Designing a helical minibinder against a dUTP diphosphatase

A histidine on one of the target's helices sits where two helices of the binder come together. Around it lies a helical surface of mixed character, with greasy, polar and charged side chains. The target is dUTP diphosphatase from Mycoplasmatota, possibly a single domain of it, and the binder is a 70-residue miniprotein. All the structures and binding outcomes here come from computation, and none has been measured.

Target sequence: MLLKPLCIRSLIKIRKMKWNLNHLVKLQKNLDAHVFKKANASYESTTAKRQMALVVELAEWANELRFFKFWSLKKQSSMETIFDEFADVLHFALSFAVQFNVDCVFKTKYELEAFDLISSFKKLMNASLLINDADSTLKFLQDLFLIAEHLNYQIGEIEAAYVKKNEVNMMRATSDY

Starting binder sequence: SSESAKRSADELFQEGLATNDANKGYSDDQKAMALIRLIALKQELRNAGSEAEQRRVERKFQAAIEEISQ

That histidine is the target's His23. At the start, the binder's first helix rests Phe13 against it and pairs Asp21 with the target's Lys26. The second helix lays Ala32, Leu35, Ile36 and Ile39 along the site, with Asp29 making polar contacts at one end and Lys42 and Gln43 at the other. Each round makes substitutions in the best design so far and is compared with it.

Round 1. Problem: What happens when the binder's first helix has leucine 17 changed to glutamine? Solution: The substitution is predicted to be harmful. Leu17 only grazes the target's His23, and Gln17 does the same, so the polar amide gains no partner. On the second helix, the binder's Gln43 loses its hydrogen bond to the backbone of the target's Gly156. That may reflect a small shift of the binder, but the contacts at position 17 do not explain the result. The starting design stays.

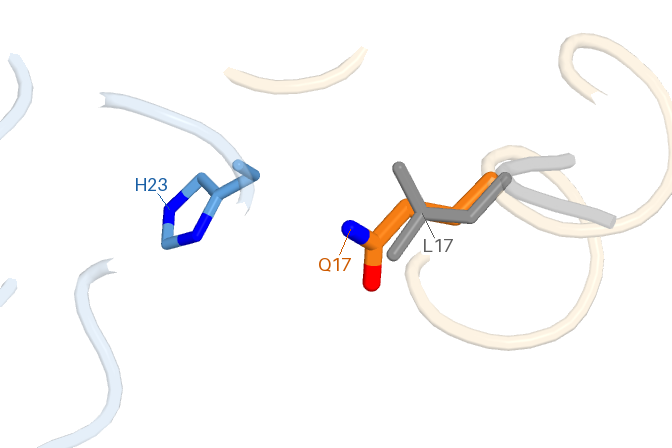
Leucine 17 to glutamine beside the target's His23, with the old side chain gray, the new one orange and the target's residues blue. Throughout, dashed lines are the polar contacts of just the one model drawn; a bond that most other predictions lack is treated as absent in the text.

Round 2. Problem: How does the design fare with lysine 42 to tyrosine, on the binder's second helix? Solution: The modelled interface deteriorates sharply. Lys42 forms a salt bridge with the target's Glu159, whereas the tyrosine variant cannot be placed reliably on the target. Tyrosine removes the positive charge and puts a rigid ring where a flexible chain lay, and both may contribute. Lysine is kept.

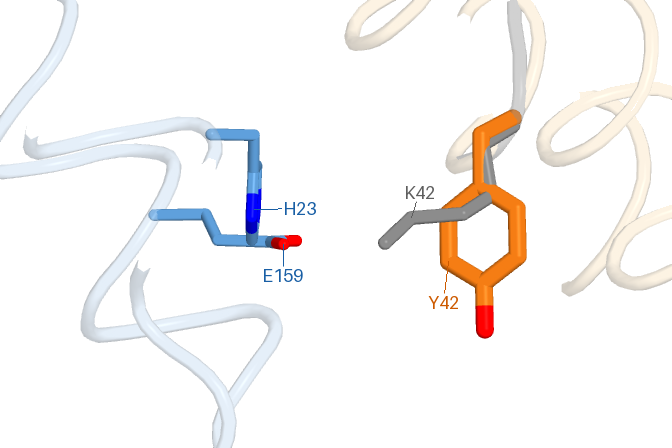
Lysine 42 to tyrosine, laid onto the earlier design's pose, with the target's His23 and Glu159.

Round 3. Problem: What follows from isoleucine 36 to alanine, also on the second helix? Solution: This is expected to hurt badly. The binder's Ile36 reaches across the site, touching the target's Leu27, Val163 and Glu167. With alanine, no dependable binding arrangement emerges. A methyl group probably cannot fill the space between those side chains, so hydrophobic burial at the center of the interface would be lost. Isoleucine remains.

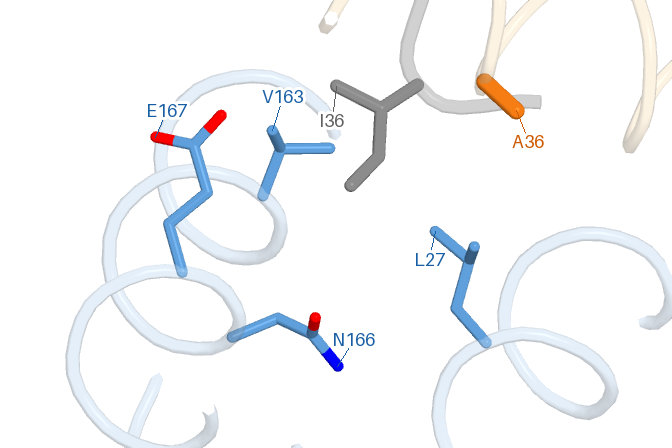
Isoleucine 36 to alanine among the target's Leu27, Val163, Asn166 and Glu167.

Round 4. Problem: What comes of a substitution on each binder helix, leucine 17 to phenylalanine and alanine 32 to asparagine? Solution: The modelled interface improves. Where Leu17 hardly reaches the target's His23, the larger Phe17 lies against both His23 and Lys26. Asn32 sits against the target's Asn30, as alanine did. The ring may add useful surface, and the amide may suit its polar neighbor, but the two arrive together and neither can take the credit. Both are carried forward.

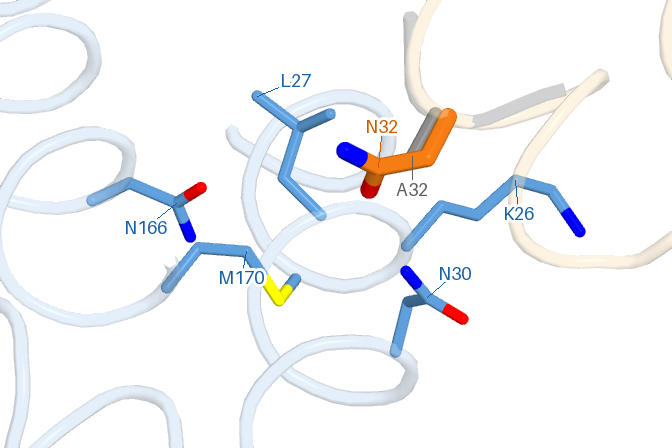
Alanine 32 to asparagine, with the target's Lys26, Leu27, Asn30, Asn166 and Met170.

Round 5. Problem: What does lysine 42 to glutamate do to the design? Solution: It is predicted to be harmful. The binder's salt bridge to the target's Glu159 gives way to two negative charges close together, which should repel. The setback is milder than with tyrosine, though on a different background, hinting that shape matters here as well as charge. Lys42 stays.

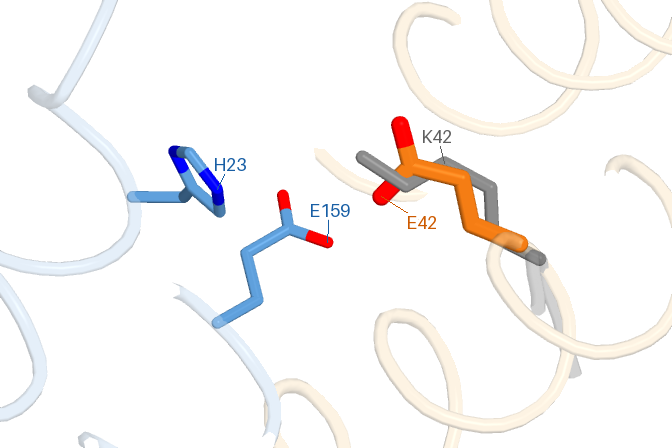
Lysine 42 to glutamate near the target's His23 and Glu159.

Round 6. Problem: How does the binder respond to phenylalanine 13 to leucine on the first helix, together with aspartate 29 to histidine on the second? Solution: The pair is expected to hurt a great deal. Phe13 rests on the target's His23, and Asp29 hydrogen bonds to the target's Asn30 and His34. Neither replacement keeps a consistent hold on the target. Leucine may be too short to reach His23, and histidine is a poor mimic of a small carboxylate. This round cannot divide the blame, and both are dropped.

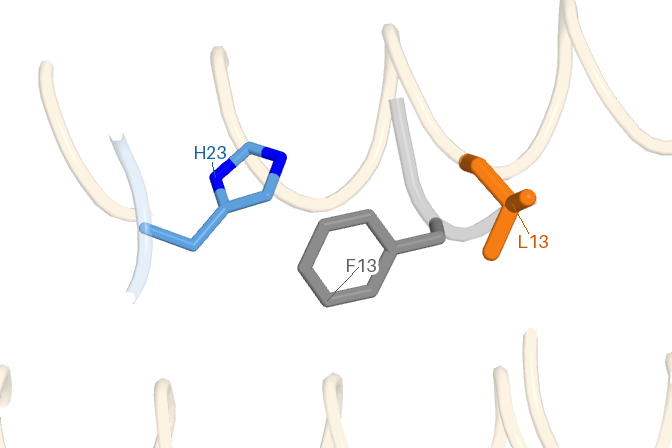
Phenylalanine 13 to leucine beside the target's His23.

Round 7. Problem: What is the effect of leucine 35 to tyrosine, in the binder's second helix? Solution: The modelled interface becomes much worse. Leu35 fits against the target's His23 and Leu27. Tyr35 still touches Leu27 but trades His23 for Lys26. The long, flat ring probably cannot occupy the space that suits a compact, branched leucine. A residue can stay in contact with the target and still fit poorly. Leucine is retained.

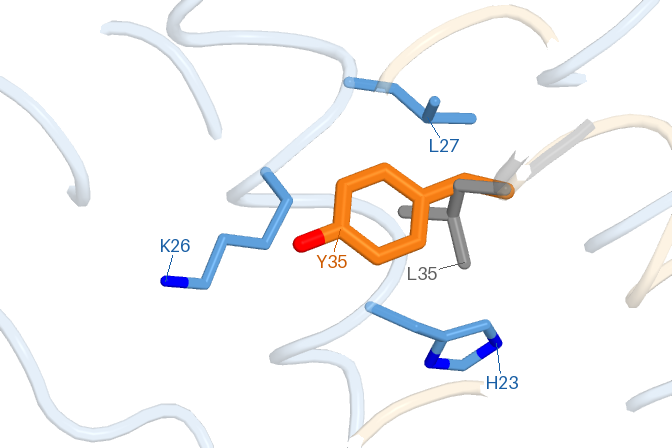
Leucine 35 to tyrosine, with the target's His23, Lys26 and Leu27.

Round 8. Problem: Where do aspartate 21 to glutamine and isoleucine 39 to tyrosine leave the design? Solution: Together they are predicted to be very harmful. The binder's Asp21 forms a salt bridge with the target's Lys26, which neutral Gln21 only brushes. Ile39 lies on the target's His23, Glu159 and Val163. Tyr39 keeps the latter two and reaches Leu24 and Leu27, but it leaves His23, and so does the binder's Leu35. Lost charge pairing, disturbed packing or both could be responsible. Neither substitution is kept.

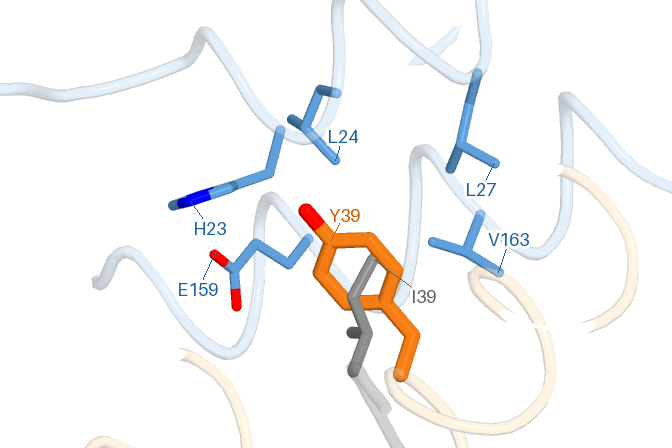
Isoleucine 39 to tyrosine among the target's His23, Leu24, Leu27, Glu159 and Val163.

Round 9. Problem: What happens with aspartate 29 to lysine as the only substitution? Solution: The modelled interface deteriorates severely. The binder's Asp29 hydrogen bonds to the target's Asn30 and His34, while Lys29 finds no lasting partner. Aspartate offers acceptor oxygens on a short stalk, whereas lysine is long, positive and can only donate. This spot seems to favor the small carboxylate, which would also fit the result with histidine in round 6. Asp29 stays.

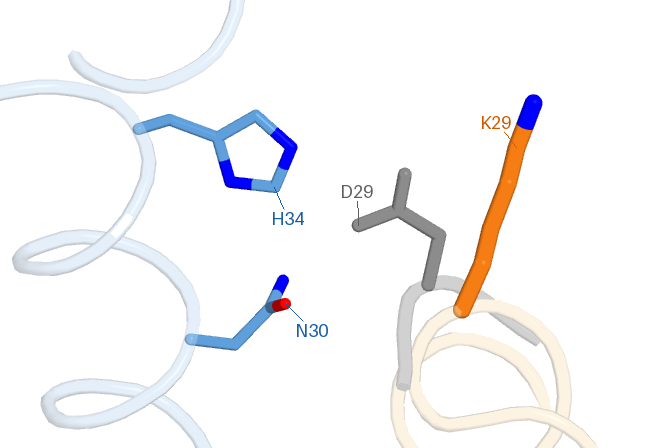
Aspartate 29 to lysine, with the target's Asn30 and His34.

Round 10. Problem: How do asparagine 32 to threonine and lysine 42 to asparagine fare together? Solution: They are expected to hurt. The binder's Thr32 keeps the packing that Asn32 had on the target's Asn30, adds a hydrogen bond to it and touches Leu27. The binder's Gln43 also picks up a hydrogen bond to the target's Glu159. But Asn42 drops out of regular contact, and the salt bridge to Glu159 goes with it. That loss plausibly outweighs the gains, although threonine is not tested alone. Both are set aside.

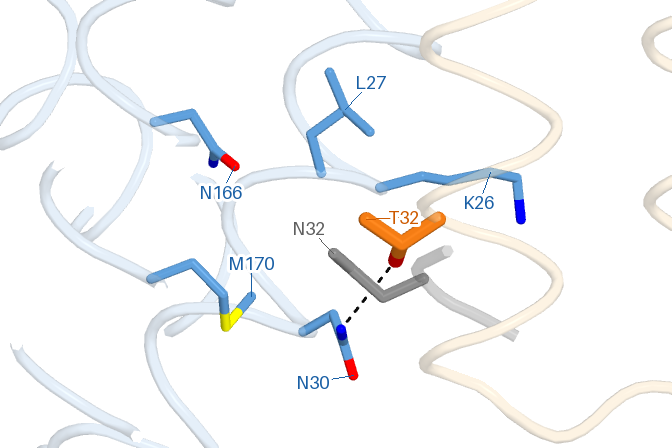
Asparagine 32 to threonine, with the target's Lys26, Leu27, Asn30, Asn166 and Met170.

Round 11. Problem: What does the binder's first helix make of aspartate 21 to alanine? Solution: The substitution is predicted to be strongly harmful. The salt bridge to the target's Lys26 disappears, and Ala21 has no stable contact in its place. With nothing else changed, this points to the carboxylate as an anchor for the first helix. It also suggests that Gln21 could account for some of the damage in round 8. Aspartate is kept.

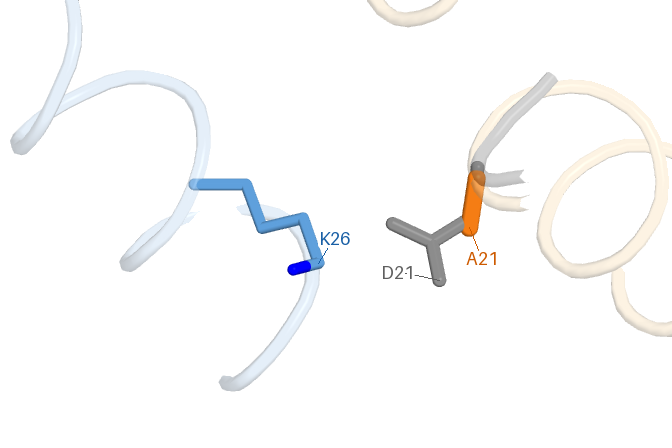
Aspartate 21 to alanine beside the target's Lys26.

Round 12. Problem: What results from glutamine 43 to asparagine, on the binder's second helix? Solution: It is predicted to be helpful. In the best design so far, Gln43 only skims the target's Gly156 and Ala160. Asn43, one methylene shorter, hydrogen bonds to the target's Glu159, which is already paired with the binder's Lys42. The shorter chain apparently places its amide well, with less flexibility to give up on binding. Asn43 is carried forward.

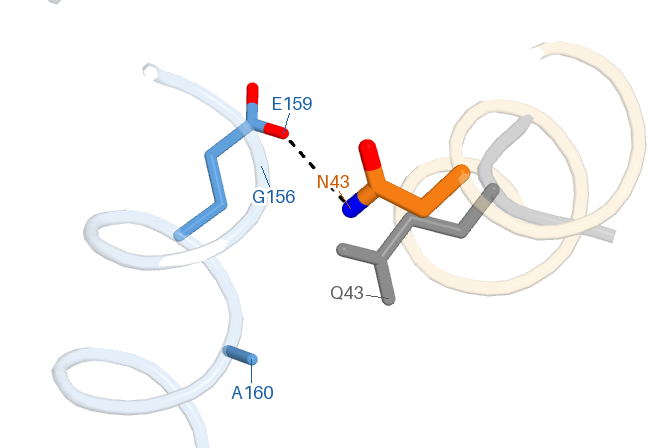
Glutamine 43 to asparagine, with the target's Gly156, Glu159 and Ala160.

Round 13. Problem: How does phenylalanine 17 to glutamate affect the design? Solution: The modelled interface improves. The binder's Phe17 lies against the target's His23 and Lys26, whereas Glu17 forms a salt bridge with Lys26, joining the binder's Asp21. The binder's Leu35 now touches Lys26 as well. Glutamine is similar in size but did not help in round 1, so the likely advantage is the negative charge rather than polarity alone. Glu17 joins the best design so far.

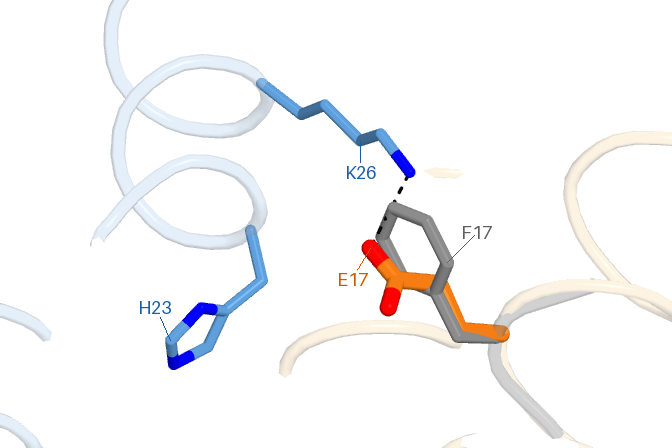
Phenylalanine 17 to glutamate, with the target's His23 and Lys26.

Round 14. Problem: What follows from aspartate 29 to asparagine combined with leucine 35 to glutamine? Solution: The combination is expected to hurt severely. Beforehand, the binder's Asp29 hydrogen bonds to the target's Asn30 and His34, and Leu35 nestles against His23, Lys26 and Leu27. The variant has no trustworthy placement, so its contacts cannot be read. Both substitutions roughly preserve size, but one removes a charge and the other puts a polar group into hydrophobic packing. Either could be costly, and neither is kept.

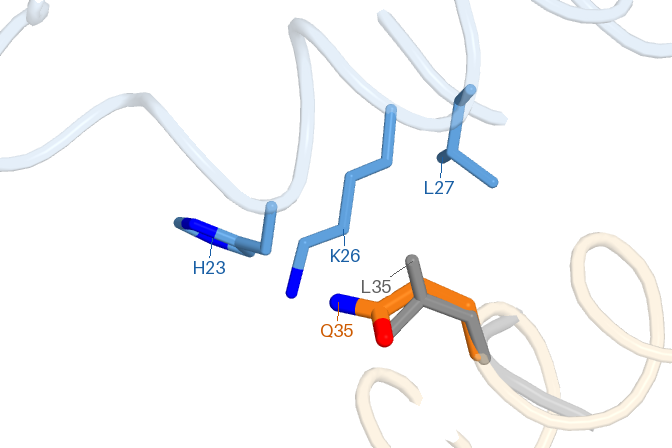
Leucine 35 to glutamine, laid onto the earlier design's pose, with the target's His23, Lys26 and Leu27.

Round 15. Problem: What happens with glutamate 17 to leucine alongside lysine 42 to arginine? Solution: The modelled interface deteriorates. The binder's Arg42 preserves the salt bridge to the target's Glu159 and adds a hydrogen bond to His23. Leu17, however, gives up the salt bridge to the target's Lys26 and makes no regular contact. Given round 13, losing glutamate is the likelier cause, but arginine's own effect remains unknown. Glu17 and Lys42 stay.

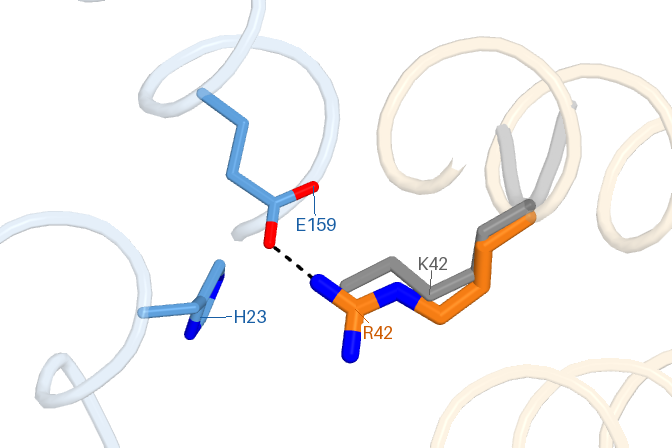
Lysine 42 to arginine, with the target's His23 and Glu159.

The best design overall is the one from round 13, carrying leucine 17 to glutamate, alanine 32 to asparagine and glutamine 43 to asparagine. Its interface is modelled with confidence, and it is predicted to bind far better than the starting design.

Final binder sequence: SSESAKRSADELFQEGEATNDANKGYSDDQKNMALIRLIALKNELRNAGSEAEQRRVERKFQAAIEEISQ

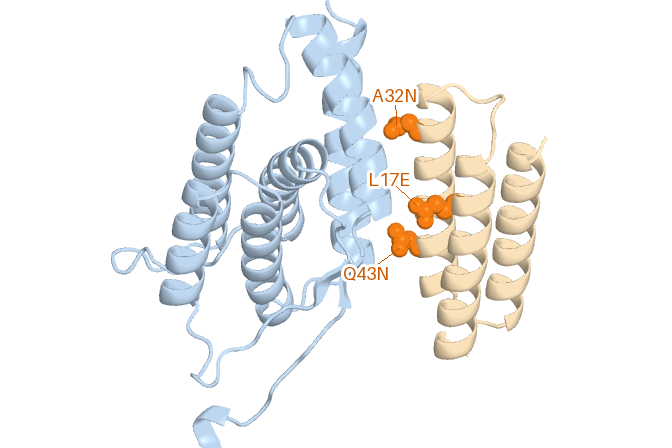
The whole final complex, with the target pale blue, the binder pale orange and the side chains that differ from the start as orange spheres.

What, then, does this target want from a binder? The predictions favor a center of branched hydrophobic side chains, with the binder's Leu35, Ile36 and Ile39 covering the target's His23, Leu27 and Val163, and Phe13 resting on His23. The evidence is most direct at positions 35 and 36, since 13 and 39 change only alongside other substitutions.

Around that center, the predictions favor matched charges and short polar groups. The binder's Glu17 and Asp21 face the target's Lys26, Asp29 meets Asn30 and His34, and Lys42 and Asn43 share Glu159. Asn32 is compatible with the target's Asn30, though its separate contribution is unknown.

The predictions argue against shrinking position 36, putting tyrosine at 35 or 42, removing the acid at 21 and reversing the charge at 29 or 42. They also warn against accepting a new contact at the cost of an established salt bridge.